The target is uridine phosphorylase from Bacteroides pyogenes, possibly just one domain of it. The site combines exposed loops with a neighbouring helical surface, and the binder is a nanobody, numbered sequentially rather than by an antibody scheme.

Target: MPQNYIAMKKYFPSSELIINEDGSVFHLHLKPEMLADKVILVGDPGRVALVASHFENKECEVESREFKTITGTYKGKRITVVSTGIGCDNIDIVVNELDALANIDFGTREEKENFRQLELVRIGTCGGCNPTLR

Starting nanobody: QVQLQESGGGLVQAGGSLRLSCVASGRSVSTLFMVWFRQAPGKERKFVAAIHRGWTKYAESVKGRFTISRDNAKNTVHLQMNSLKPEDTAVYYCHSFLYYFSPGYWGKGTQVTVSS

Backbone model:
Amino acid sequence: MPQNYIAMKKYFPSSELIINEDGSVFHLHLKPEMLADKVILVGDPGRVALVASHFENKECEVESREFKTITGTYKGKRITVVSTGIGCDNIDIVVNELDALANIDFGTREEKENFRQLELVRIGTCGGCNPTLR
Amino acid sequence: QVQLQESGGGLVQAGGSLRLSCVASGRSVSTLFMVWFRQAPGKERKFVAAIHRGWTKYAESVKGRFTISRDNAKNTVHLQMNSLKPEDTAVYYCHSFLYYFSPGYWGKGTQVTVSS
């Protein structure tokens, strides 16, 4: 972490972070308020629906090609389930966009002072891929 | 390092078409965010279109008229511009980055002038 005590927030212009006209991220089509701190990653949209069938309620449901997301409540805990699709490249897309949703203020395009710590649990396999978060 | 070279600009009458190209070197366009921006005189650079792994997005002002596409074999991204309007007059820049939050690379730009 930088040792600089000057309050400098890193700014991410549209050349470094693409935000859709509706305020959502490029691939997942999620907005920051849709994302819970506890996130389950699954392989395909059908498994998203299966996991979400156990939710006590659903706040939102978004589907963009192979990326399906449902946020809801399970046993009193807010959880987001997201499908990654197949392959390392898809997992990288998801992790990068989750990081942006959690740690960038989409109104100002600046890094947040207080980073969210996402808890990611991946169900299934992806040969050789490891998600990376900030 | 990624290097970007734009081409295909020129003078065209309103209603006409142009196809811009951006040739990349140093990295495959198949893994990069490839973005077109444009800058009218005295204005800031504005987003036009982006492609990443087959996903595309367009500024509202160009939807239905412009199409971004990728040719992996030639490591090139194209912007097909149809139904051009004088308001499309600008220098068009190719821009590329690998991940969110990373600085990117810019081409030199190619001038598009649409006459009425």

The target's loops present Phe12, Leu17, Ile18 and Phe26, while its helical surface carries Asp89, Asn96 and Glu97. Below, mutated residues are the nanobody's and their contact partners are the target's. All structures and binding outcomes here are computed, not measured.

## Mutant 1: T31R, Y100M

Thr31 in CDR1 has no steady contact, while Tyr100 in CDR3 touches Leu17 and Ala100 and hydrogen-bonds to Glu97. The mutant is expected to be a much stronger binder and becomes the baseline. Arg31 forms a salt bridge with Asp89, and Met100 settles against hydrophobic Leu17, Ile18 and Phe26. Either could explain the gain.

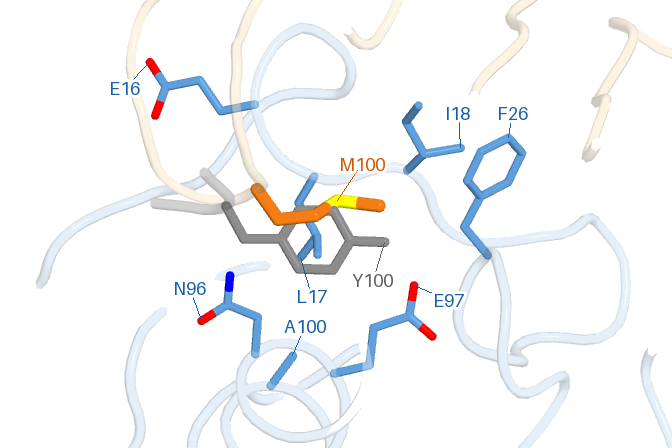
Y100M (old side chain gray, new orange) with target Leu17, Ile18, Phe26 and Glu97 (blue). The close-ups each come from a single predicted structure, whose polar contacts are dashed; the text counts only contacts that most of the models share.

## Mutant 2: F101L

Phe101 in CDR3 contacts Phe12, Leu17, Ala100 and Ile104, and its backbone bonds to Glu16's. With leucine, a much weaker binder is expected. Leu101 holds no steady contact, and the neighbouring Met100 leaves Ile18 and Phe26, suggesting that in this background the ring anchors the loop.

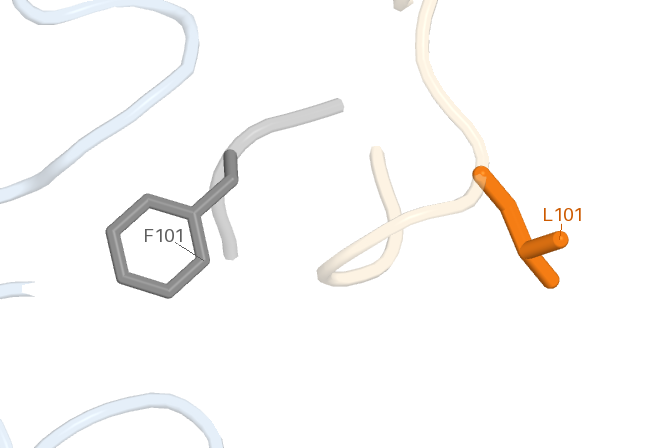
F101L, with the old binder overlaid on the new pose and no target residue near enough to draw.

## Mutant 3: R53M, P103E

Arg53 in CDR2 hydrogen-bonds to Asn90 and touches Ile93; Pro103 in CDR3 grazes Glu16. This pair is expected to bind much more weakly. Met53 meets Asp89 without a complementary charge, and Glu103 finds no partner. Lost polar contact or a loosened CDR3 may be responsible.

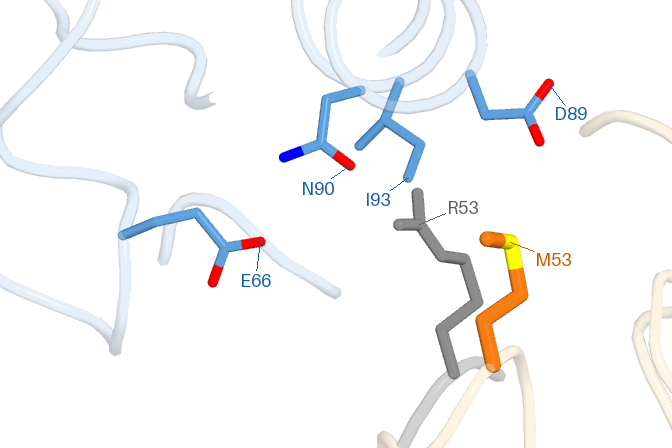
R53M with target Asp89, Asn90 and Ile93.

## Mutant 4: W55N, S102Y

Trp55 in CDR2 covers Phe26, His27, Arg65 and Phe67 and hydrogen-bonds to His27 and Ser64. Ser102 in CDR3 brushes Ser15 and Glu16. The expectation is a far weaker binder. Asn55 hydrogen-bonds to Phe26's backbone and His27 but covers less surface, while Tyr102 adds bulk with little contact. Their effects can't be separated.

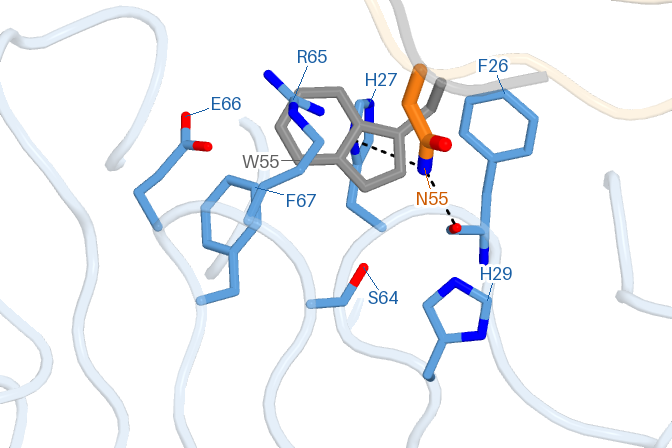
W55N with target Phe26, His27, Arg65 and Phe67.

## Mutant 5: W55T, T56I

Trp55 again gives up its broad footprint, this time alongside Thr56, which skims Phe26. The mutant is expected to be a stronger binder and is the new baseline. Thr55 touches Phe26 and hydrogen-bonds to His27; Ile56 has no steady partner. Nanobody Ala50 gains contact with Phe26, so CDR2 may sit differently. Tryptophan is evidently dispensable here.

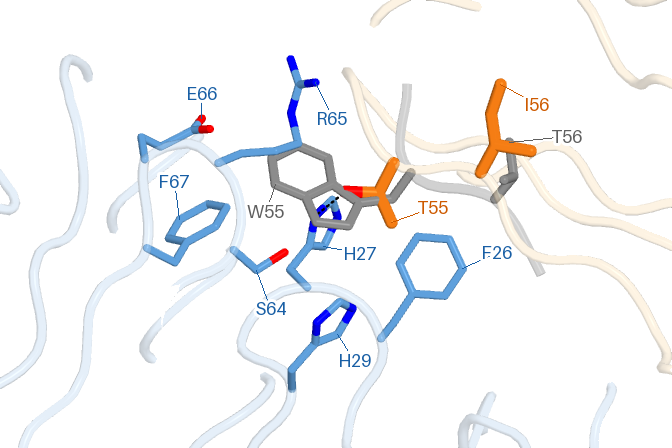
W55T and T56I with target Phe26, His27 and Arg65.

## Mutant 6: Y99N, M100Y

In CDR3, Tyr99 lightly touches Asp92 and Asn96, and Met100 contacts Leu17, Ile18, Phe26 and Asn96. A much weaker binder is expected. Asn99 rests on Asn96, and Tyr100 regains its Glu97 hydrogen bond, but nanobody Phe101 loses its backbone bond to Glu16. The rigid tyrosine may displace the loop, though Asn99 could contribute.

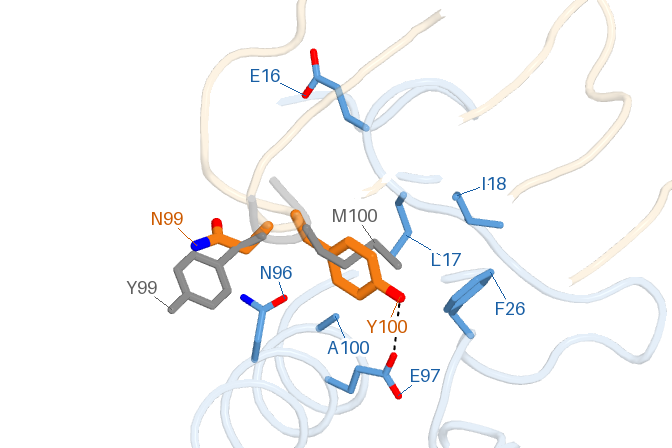
M100Y and Y99N with target Leu17, Asn96, Glu97 and Ala100.

## Mutant 7: K57T, Y99K

Lys57 in CDR2 lies against Asn20 and Phe26 and hydrogen-bonds to His29; Tyr99 is only loosely engaged. This mutant is expected to bind more strongly, so both mutations join the baseline. Thr57 keeps Phe26 and hydrogen-bonds to Asn20, plausibly a better fit. Lys99 just brushes Asn96, although its charge may suit the acidic surroundings.

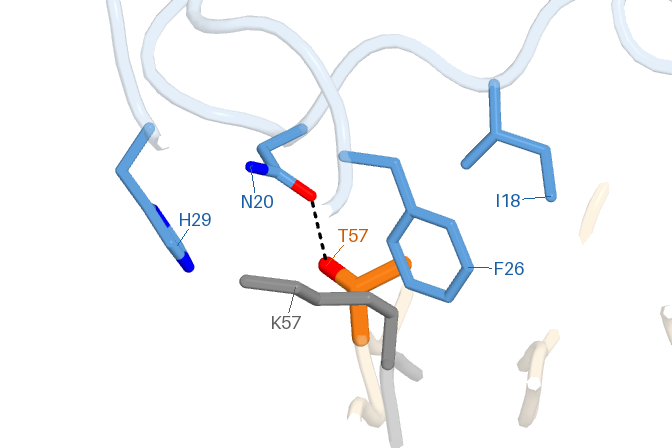
K57T with target Asn20, Phe26 and His29.

## Mutant 8: I51W, G54E

These CDR2 residues make only glancing contacts, Ile51 with Phe26 and Gly54 with Arg65. The mutant is expected to be a far weaker binder. Glu54 gains a salt bridge with Arg65 and Trp51 remains marginal, so the contacts don't explain the loss. Either larger residue might strain the loop.

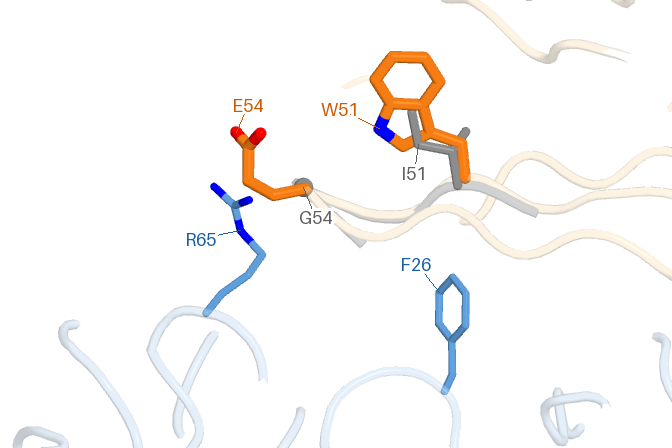
G54E and I51W with target Phe26 and Arg65.

## Mutant 9: F97Y, F101Y

Phe97 in CDR3 rests on Ser15 and Ile18, while Phe101 meets Phe12, Asn96, Ala100 and Ile104. Adding a hydroxyl to each is expected to give a much weaker binder. No reliable pose emerges, so any explanation is tentative, but burying unpaired hydroxyls is generally costly.

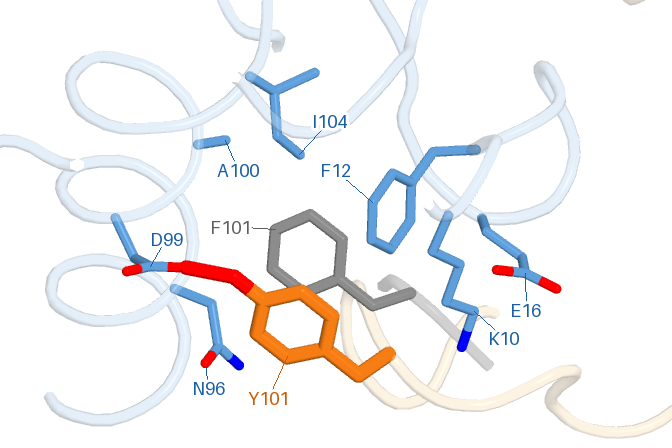
F101Y with target Phe12, Ala100 and Ile104.

## Mutant 10: F101L

Phe101, still against Phe12, Asn96, Ala100 and Ile104, becomes leucine in the updated background. Now a stronger binder is expected, and the baseline takes the mutation. Leu101 contacts Phe12, Leu17, Ala100 and Ile104 and keeps the Glu16 backbone bond, while nanobody Met100 regains Ile18 and Phe26. The mutations accepted since mutant 2 presumably let leucine seat properly.

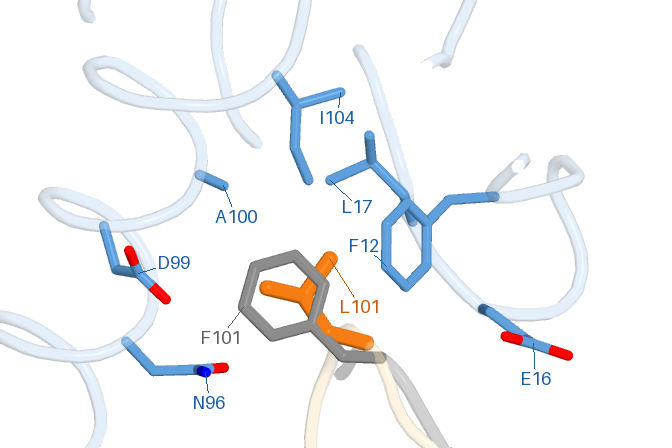
F101L with target Phe12, Leu17, Ala100 and Ile104.

## Mutant 11: M100L

Met100 spans Leu17, Ile18, Phe26 and Glu97, with a backbone bond to Asn96. Expected binding is about unchanged, and the baseline keeps methionine. Leu100 loses Ile18 and Phe26 but retains the rest, suggesting that aliphatic character matters more than reach.

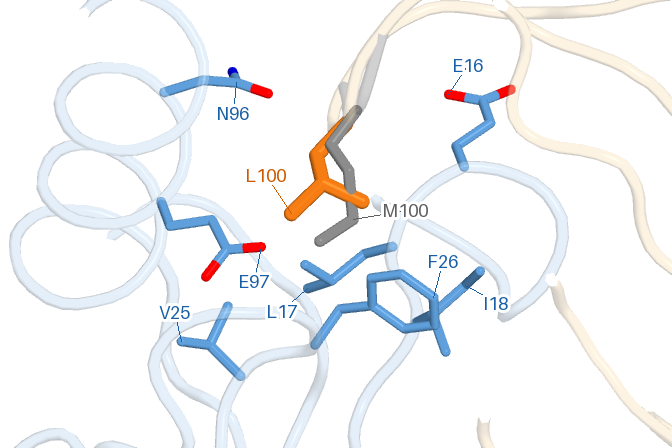
M100L with target Leu17, Ile18, Phe26 and Glu97.

## Mutant 12: V35T, F97V

Val35 in CDR1 grazes Ile18, and Phe97 covers Ser15 and Ile18. The result is expected to be a weaker binder. Thr35 stays peripheral, Val97 scarcely reaches Ser15, and nanobody His95 loses its hydrogen bond to Ser15's backbone. Valine may be too short, though Thr35 could share responsibility.

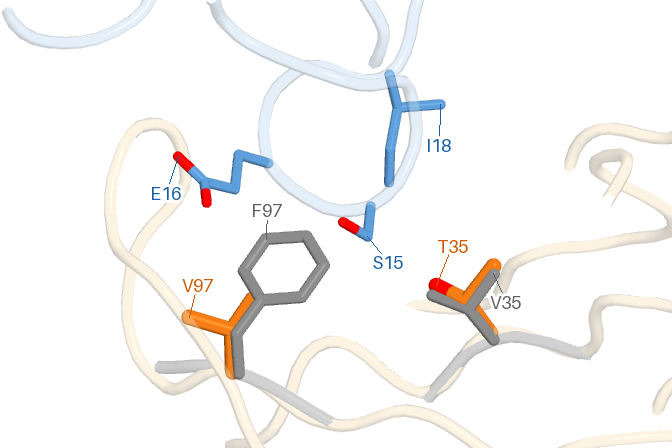
F97V and V35T with target Ser15 and Ile18.

## Mutant 13: F33Y, R53Q

Phe33 in CDR1 contacts Ile18, Phe26 and His27; Arg53 hydrogen-bonds to Asn90. The mutant is expected to bind about as well as the baseline, which stays. Tyr33 keeps Ile18 and Phe26, and Gln53 only skims Asp89 and Ile93. Unless the effects cancel, the Asn90 bond is expendable.

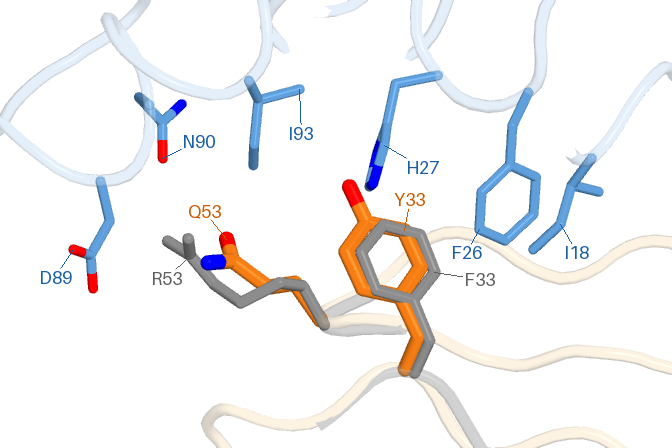
F33Y and R53Q with target Ile18, Phe26, Asp89 and Asn90.

## Mutant 14: G54A, F97L

Gly54 sits at the edge of Arg65, and Phe97 lies on Ser15 and Ile18. No real change in binding is expected, and neither mutation is kept. Ala54 touches Arg65 and adds a backbone hydrogen bond to it, while Leu97 shifts to Glu16. A gain might be offsetting a loss.

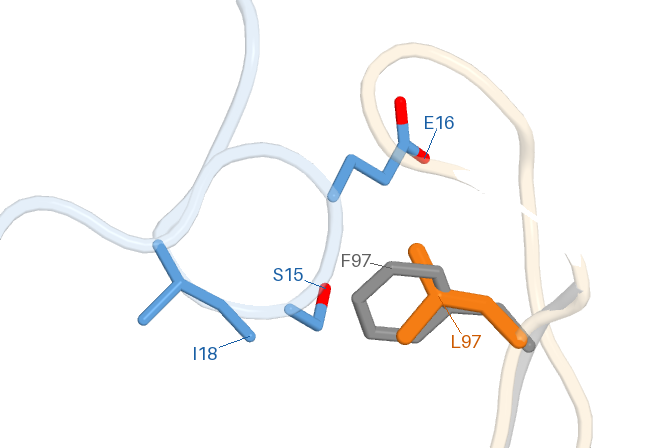
F97L with target Ser15, Glu16 and Ile18.

## Mutant 15: F97Y, M100R

Phe97 and Met100 share Ile18, with Met100 also on Leu17, Phe26 and Glu97. A far weaker binder is expected, and the complex cannot be placed with confidence. Arginine would bring charge to a hydrophobic patch, but Tyr97 also appears in mutant 9, making it a suspect too.

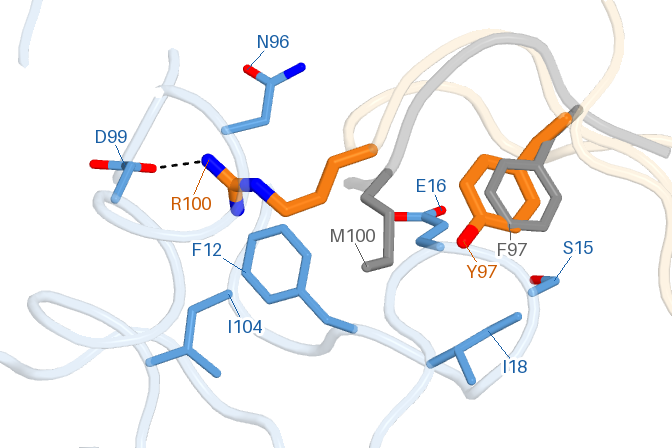
M100R and F97Y with target Ser15, Glu16, Ile18 and Asn96.

## Mutant 16: F33L

The ring of Phe33 lies against Ile18, Phe26 and His27. Leucine is expected to make a much weaker binder. It keeps Ile18 and Phe26 and loses His27, but so does the tolerated Tyr33. The likelier requirement is therefore the broad aromatic face.

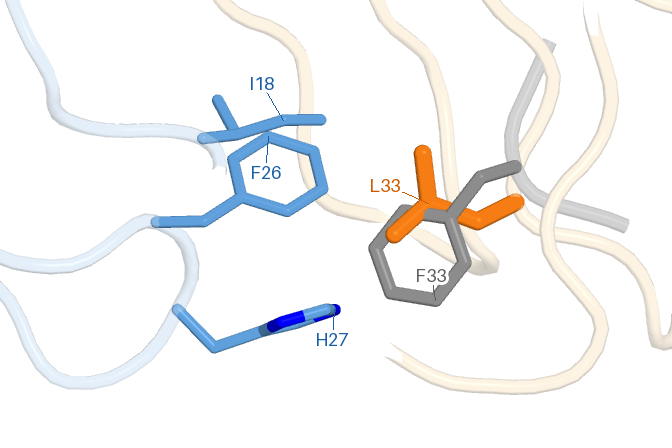
F33L with target Ile18, Phe26 and His27.

## Mutant 17: T57V

Thr57 hydrogen-bonds to Asn20 and touches Phe26. This mutant is expected to be a much weaker binder. Valine has nearly the same shape and still meets Phe26, which points to the missing hydroxyl and its Asn20 bond.

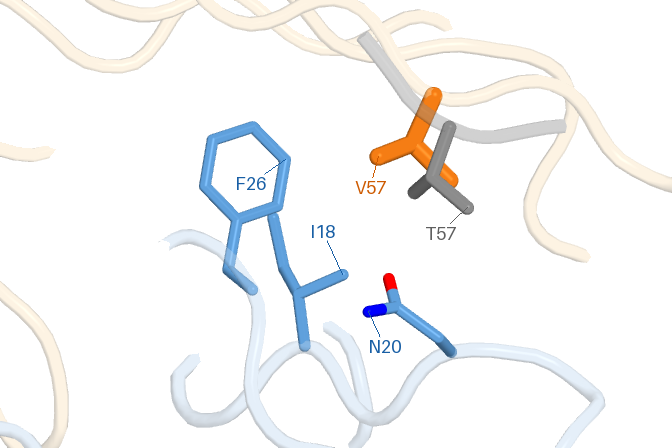
T57V with target Asn20 and Phe26.

## What this target wants

The best design is mutant 10, carrying T31R, W55T, T56I, K57T, Y99K, Y100M and F101L. It is expected to be a much stronger binder than the starting nanobody, with a confidently predicted interface.

Final nanobody: QVQLQESGGGLVQAGGSLRLSCVASGRSVSRLFMVWFRQAPGKERKFVAAIHRGTITYAESVKGRFTISRDNAKNTVHLQMNSLKPEDTAVYYCHSFLKMLSPGYWGKGTQVTVSS

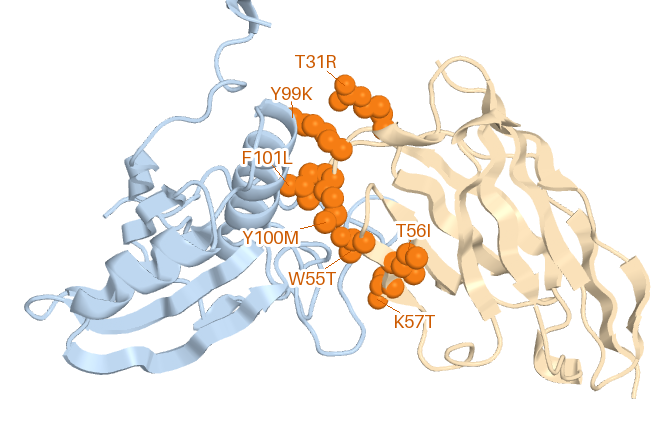
The final complex, with the target pale blue, the nanobody pale orange and side chains that differ from the start as orange spheres.

The predictions favor a hydrophobic core: an aromatic at nanobody position 33 against target Ile18 and Phe26, phenylalanine or perhaps leucine at 97, and methionine or leucine at 100 against Leu17. Position 101 needs a hydrophobe facing Phe12, Ala100 and Ile104, with leucine preferred only in the later background.

Around that core, they favor Thr57 bonding to Asn20, the clearest polar requirement. Arg31 opposite Asp89 and Thr55 beside Phe26 and His27 also feature, though neither is tested alone. Nanobody His52, Phe37, His95 and Trp106 contact the target at both start and finish but are never varied.

The predictions argue against leucine at 33 and valine at 57. On evidence from paired mutations only, they also disfavor tyrosine or valine at 97, tyrosine or arginine at 100, and extra bulk at 51 and 54 together.